The target is protein FAM72A from Gastropoda: MSKDELHPAFRKKIVYNLDCNACGMTLCRRGMRAFLLSDTKIKLFSTDIPEFGAVEVVPQMFLVEKCACKQQDVACLGCGNVVGYHVALPCRKCLVSCNNGHLWMFESQSVSSIERFDSDDEGFLVWGNLKSVEDDSVFYIEECIR

The starting binder is a nanobody, numbered sequentially along its chain: QVQLQESGGGLVQAGGSLRLSCTTSGRTSNIIHISWFRQAPGEEREFVGAINLGRGKTYYADSVKGRFTISRDNAKNTFYLQMNSLKTEDTAVYYCAAIPRDPYDPRRINRYWGQGTQVTVSS

This is the structural model for those sequences.
Amino acid sequence: MSKDELHPAFRKKIVYNLDCNACGMTLCRRGMRAFLLSDTKIKLFSTDIPEFGAVEVVPQMFLVEKCACKQQDVACLGCGNVVGYHVALPCRKCLVSCNNGHLWMFESQSVSSIERFDSDDEGFLVWGNLKSVEDDSVFYIEECIR
Amino acid sequence: QVQLQESGGGLVQAGGSLRLSCTTSGRTSNIIHISWFRQAPGEEREFVGAINLGRGKTYYADSVKGRFTISRDNAKNTFYLQMNSLKTEDTAVYYCAAIPRDPYDPRRINRYWGQGTQVTVSS
């Protein structure tokens, strides 16, 4: 998801690194604090893209109890524990709802969150300043190669 | 490519101690996570413990907490699993695994395994 598509209400949210609570594997560098739309008491972290080299999607789909979405469990590759889920087939109700558009979720009890710093702002990185998936990855790659 | 070689396995009496080593070679600068697994005959591989190299933090399965310790040597090419107060149920082949960061393809699963080292705990 590009930042141009992100609803303005989400642009000031802090970007998190998310580590597996069980084994410390970094599961995501683009986390956002969120809640489940069908039950706002349930707190989650959402993302537009996890670290795919650190997670595995369990292929079996499940129908979500409170809506018609189909989702798949997401497991940590560092230890094998289920840490969240991917909304593989969002239902129409969820697609038309005002939300952040993220389809990858991590359970708050399964991950530890760490604020990402914004080198340009000397503070925490926020979603409004977060580069696209491609730009964020390309910049990182150049640092590692050099 | 990362290569892993475990060593230090053997026969030990219950209540004893053993130190396993995992030596890494090849493109080791990208390694961000080292873990230990074990597998008894006819069972699935079981998570034992891990170290997150960026944060320097260690993690352990409940079955080994307080008995097993993960550390690294100062050269950062060798990781240790110190196993104390060993029990017969700790008998297994122990594997180390490395998970490097892949900045080119986030969909690629890059978990590298060693060949394993046998640990046998006798009563």

All structures and outcomes here are computed predictions, and none has been tested by experiment.

Q: What does R107F, in the binder's CDR3, do?

A: It scores below the starting design. R107 only grazes target F52, and with phenylalanine there is no reliable pose, so the contacts leave the drop unexplained.

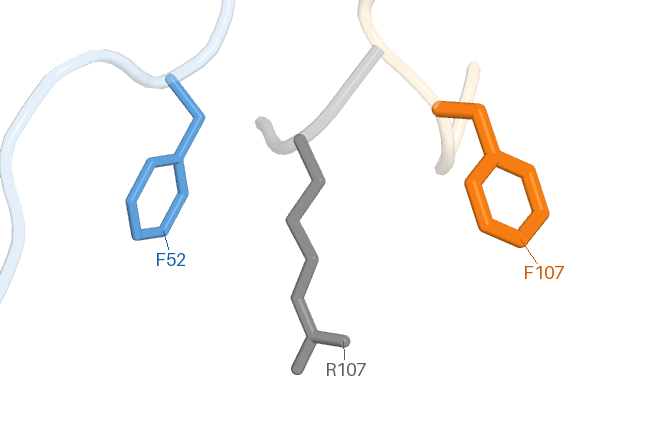
R107F near target F52, overlaid on the earlier pose, with the old side chain gray, the new one orange and the target blue. The close-ups each come from a single predicted structure, whose polar contacts are dashed; the text follows the consensus of the predictions, so the two can differ.

Q: What about R55A in CDR2, with R101F and P103Y in CDR3?

A: This step scores far below the start and cannot be placed confidently. Binder R101 sits near the like-charged target R29 and against Y140, while P103 brushes target I141. Alanine cannot keep R55's salt bridge to target D19, a plausible cost, though no swap is isolated.

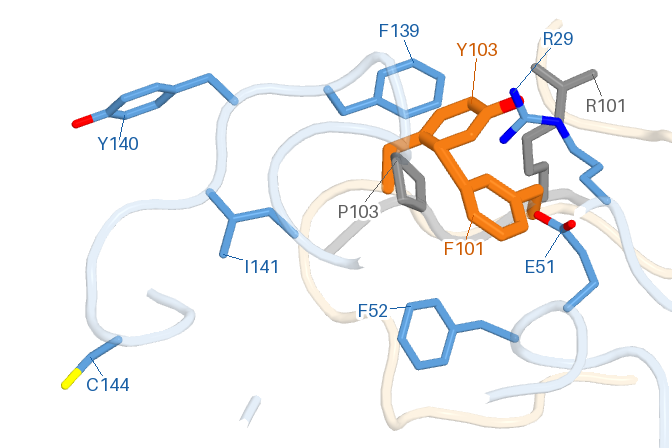
R101F and P103Y among target R29, Y140, I141 and C144.

Q: Suppose two CDR3 prolines go, through P100A and P106N?

A: The pair scores above the start and becomes the parent sequence for the next step. Position 100 has no lasting contact either way. Where P106 skims target G53, N106 rests on target S137 and hydrogen-bonds to its backbone. Binder R107 and I109 gain contacts with target V133 and A54, respectively, although some packing on target C23 and G24 goes. Removing prolines may let the loop settle differently.

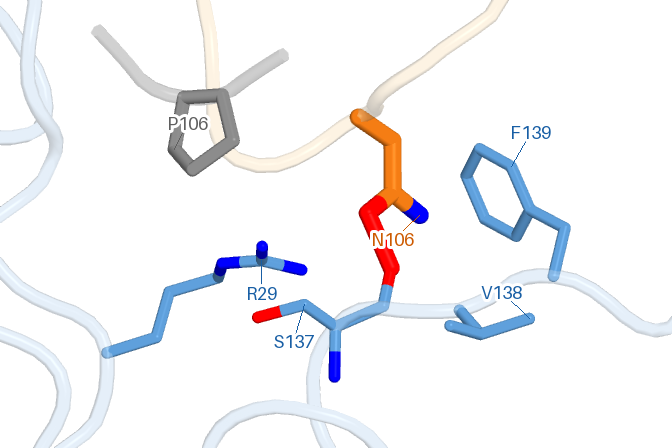
P106N with target R29, S137, V138 and F139, the old binder overlaid on the new pose.

Q: How does R55S in CDR2 fare alongside N106G and R107G in CDR3?

A: It scores far below the parent sequence, with no dependable pose. The swaps remove side chains that meet target D19, I114, V133 and S137. Adjacent glycines may also loosen the loop.

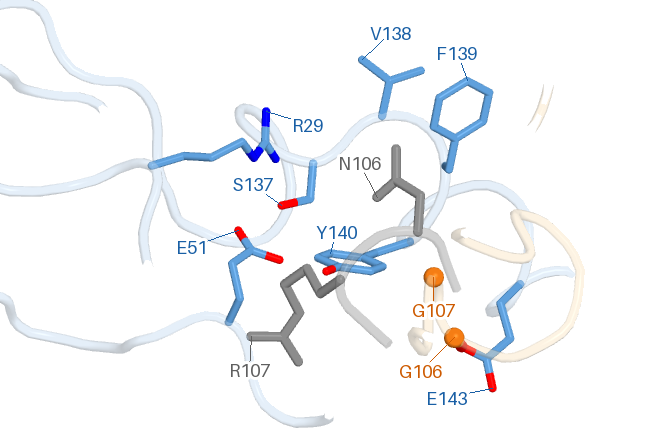
N106G and R107G near target R29, E51 and S137.

Q: And N52E in CDR2, with R101Y and R107M in CDR3?

A: These score far below the parent sequence, and the pose is uncertain. In the parent sequence, N52 hydrogen-bonds to the backbone of target G24, R101 forms a salt bridge with target E51, and R107 lies against target V133 and S137. Losing two positive charges and adding a negative one may suit these acid-bearing patches poorly.

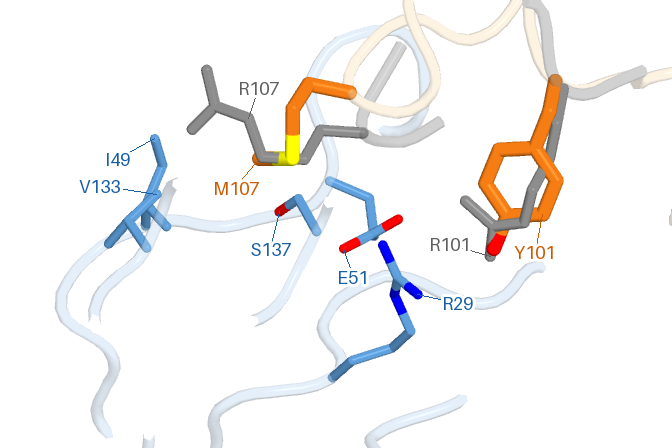
R101Y and R107M, overlaid on the earlier pose, with target R29, E51, V133 and S137.

Q: What happens with R107G alone?

A: It scores below the parent sequence. Arginine's packing against target V133 and S137 gives way to glancing contact with E51 and S137. Binder I109 also loses its backbone hydrogen bond to target F52 and its contact with A54, suggesting that the effect spreads along the loop.

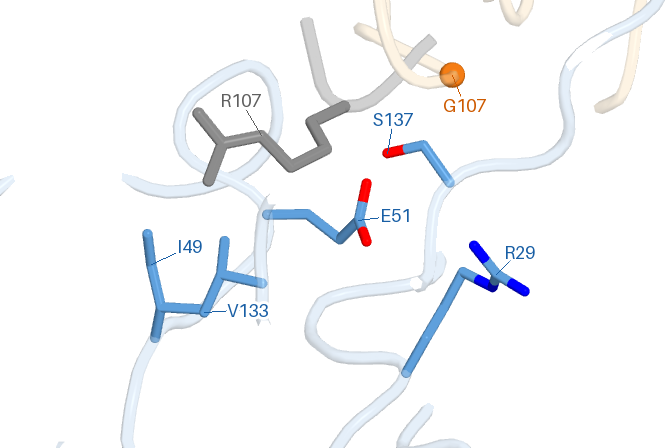
R107G beside target E51, V133 and S137.

Q: Does trimming one carbon from CDR3, with I109V, matter?

A: Yes, it scores above the parent sequence and takes its place. Valine keeps the backbone bond to target F52 and the packing on G53 and A54, without isoleucine's contact with target M25 in this comparison. The smaller branched side chain may fit more easily against this target loop.

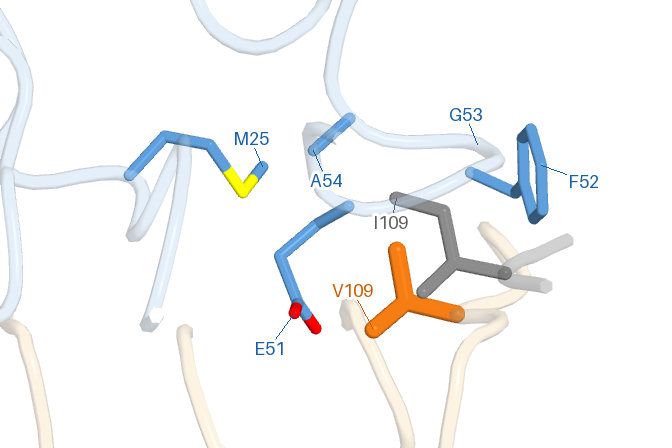
I109V against target M25, F52, G53 and A54.

Q: What comes of Y104F, D105Y and V109L, all in CDR3?

A: They score about level with the parent sequence and are not kept. Positions 104 and 105, previously just brushing target V138, now both lie against target Y140. F104 adds a backbone bond to it, and Y105 also reaches target F52 and S137. L109 retains the F52 backbone bond. Meanwhile binder H33 loses target M25 and N106 loses its bond to target R29, so gains and losses may cancel.

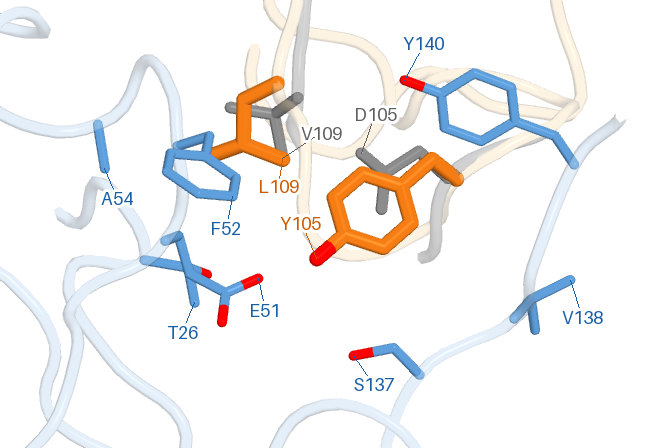
D105Y and V109L with target F52, A54, S137 and Y140.

Q: What if CDR2 takes N52M?

A: The variant scores far below the parent sequence. Methionine touches target G24 but cannot reproduce asparagine's hydrogen bond to its backbone. Binder R55 and Y59 also lose packing on target I114 and N21, respectively. This spot seems to prefer a small polar amide.

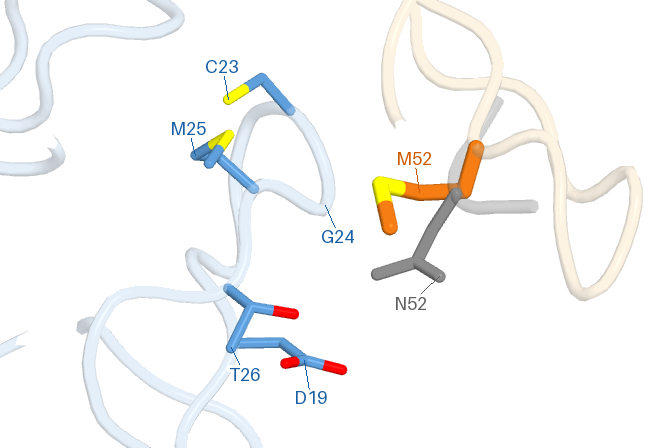
N52M beside target C23, G24, M25 and T26.

Q: Where does G54D in CDR2, paired with R107G, land?

A: It scores below the parent sequence. Binder position 54 has no steady partner before or after. R107 by now packs against target F52, V133, S137 and F139, and glycine retains only the backbone bond to F52.

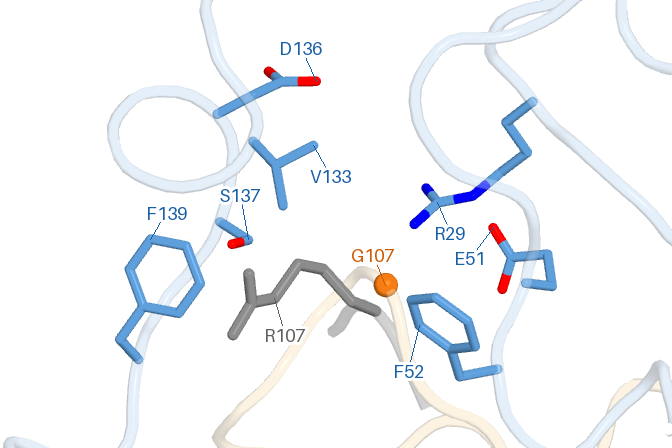
R107G with target E51, F52, V133, S137 and F139.

Q: And R107G by itself, now that V109 is in place?

A: Again it scores below the parent sequence. The same packing disappears and, as in the previous step, binder N106 loses target V138. The drop therefore does not require G54D.

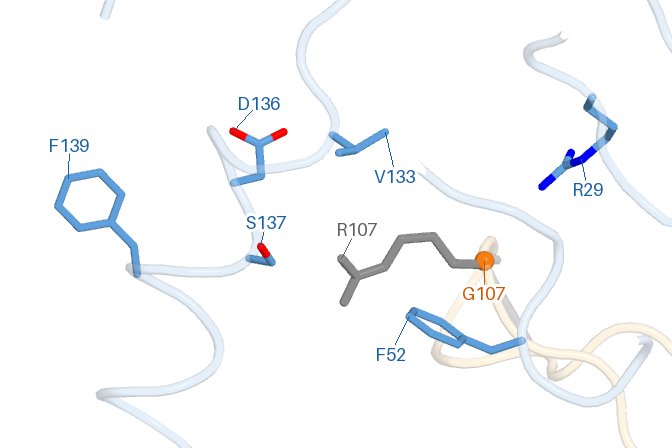
R107G near target F52, V133, S137 and F139.

Q: What if R107G comes with G56D in CDR2 and N110H in CDR3?

A: Together they score above the parent sequence, and all three are carried forward. G107 only grazes target F52 and Y140, but binder I99 gains packing on target L77, and R101 on target Y140. Binder N106 trades target R29 and V138 for F52. Since R107G alone scores lower, one or both companions presumably help, perhaps by shifting the loops. Neither position holds a steady target contact before or after, so the mechanism is unclear.

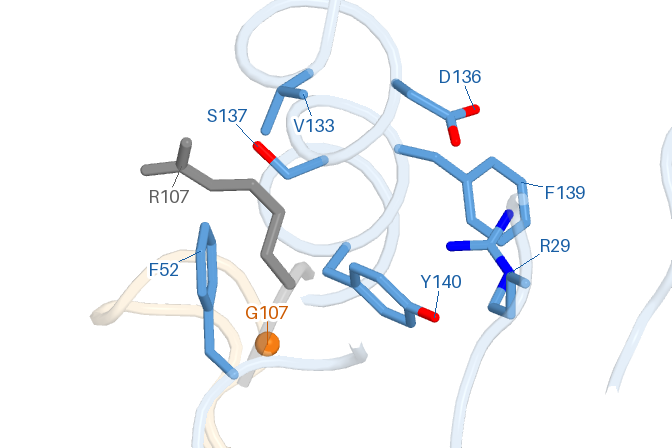
R107G among target R29, F52, S137 and Y140.

Q: How do N106S and R108I in CDR3 compare?

A: They score far below the new parent sequence. Both original residues lie against target F52, whereas S106 makes a backbone hydrogen bond to target R29 and I108 meets target F139. Binder I99, R101 and V109 lose their packing on target L77, Y140 and M25, respectively, which suggests a wider rearrangement.

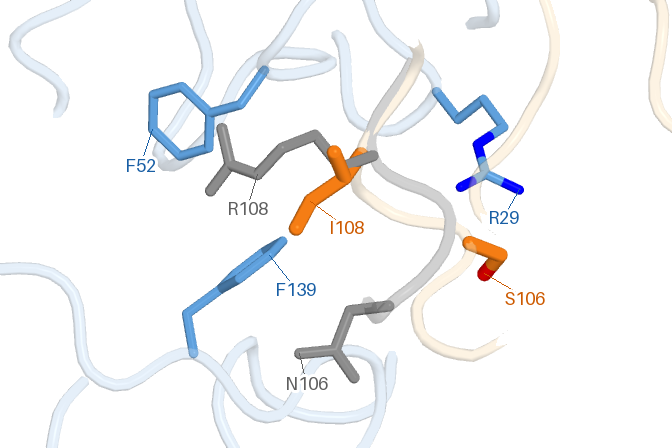
N106S and R108I with target R29, F52 and F139, the old binder overlaid on the new pose.

Q: What does restoring a proline, N106P, do?

A: It scores far below the parent sequence. Position 106 again leaves target F52 for R29, and the same L77, Y140 and M25 contacts go, although binder G107 gains a backbone bond to F52. Asparagine may help hold the surrounding loop in place.

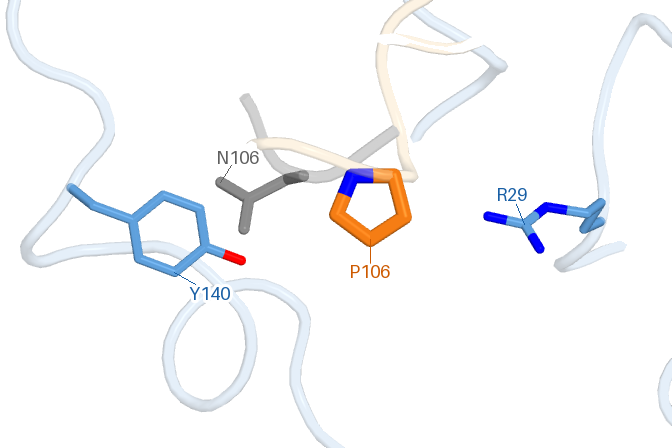
N106P with target R29 and Y140, the old binder overlaid on the new pose.

Q: How about an aromatic ring in CDR3, through R108Y?

A: This swap scores far below the parent sequence. Tyrosine still meets target F52, but binder N106 leaves it, and I99 and R101 lose their packing on target L77 and Y140. Arginine's role apparently extends beyond touching F52, perhaps to shaping the loop.

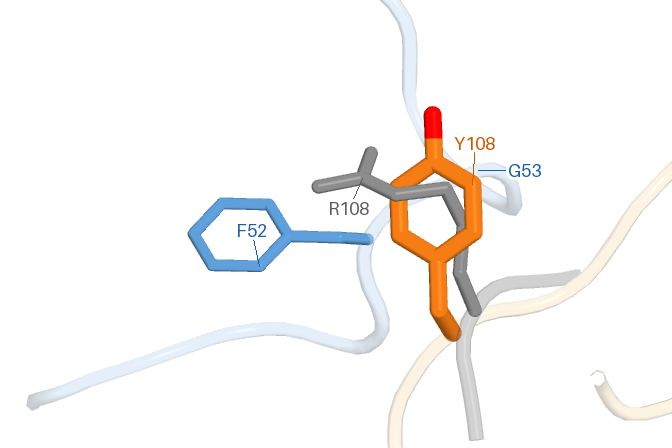
R108Y beside target F52 and G53.

Q: What follows from combining R55T in CDR2 with N106S and R108I?

A: The combination scores far below the parent sequence, and the pose shifts. T55 loses arginine's salt bridge to target D19 and its contact with I114. S106 turns to target R29, and I108 scarcely reaches target F52. The two CDR3 swaps already score far lower without R55T, so its own cost is unknown.

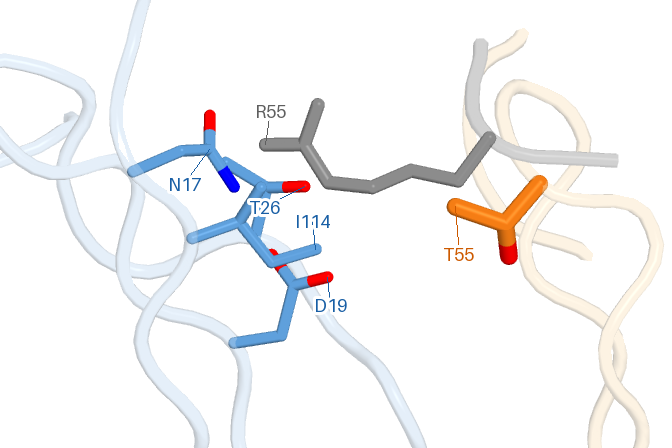
R55T near target N17, D19, T26 and I114.

The best design carries G56D, P100A, P106N, R107G, I109V and N110H, and scores far above the start with a confidently predicted interface: QVQLQESGGGLVQAGGSLRLSCTTSGRTSNIIHISWFRQAPGEEREFVGAINLGRDKTYYADSVKGRFTISRDNAKNTFYLQMNSLKTEDTAVYYCAAIARDPYDNGRVHRYWGQGTQVTVSS

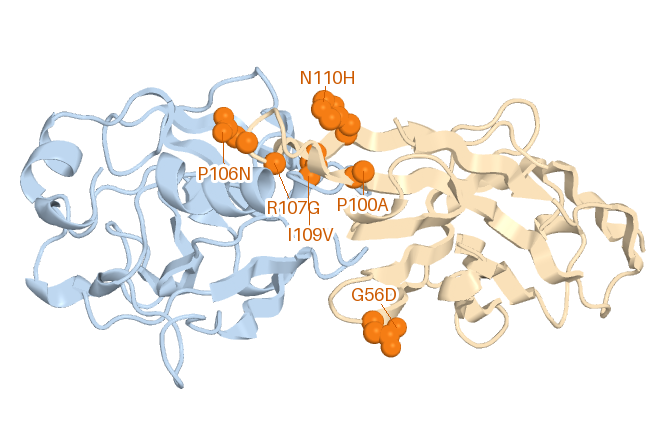
The final complex, target pale blue and binder pale orange, with side chains that differ from the start as orange spheres.

So what does this target want? The predictions favor a binder that covers the target loop from N21 to T26 with H33, F47, A50, N52 and Y59, combining packing with hydrogen bonds to the target backbone. Asparagine is preferred to methionine at binder position 52. Arginines at 55 and 101 pair with target D19 and E51, although neither is swapped alone.

In CDR3, the predictions favor hydrophobic I99 against target M25 and L77, and a compact V109 against target M25, G53 and A54, with its backbone bonded to F52. Binder N106 and R108 both rest on F52, while R101 and P103 cover target Y140. Glycine at 107 is favored only alongside D56 and H110. The swaps to avoid are proline at 106, tyrosine at 108 and the N106S and R108I pair, all of which cost contacts elsewhere along the loop. Extra aromatic contact is no guarantee of stronger predicted binding.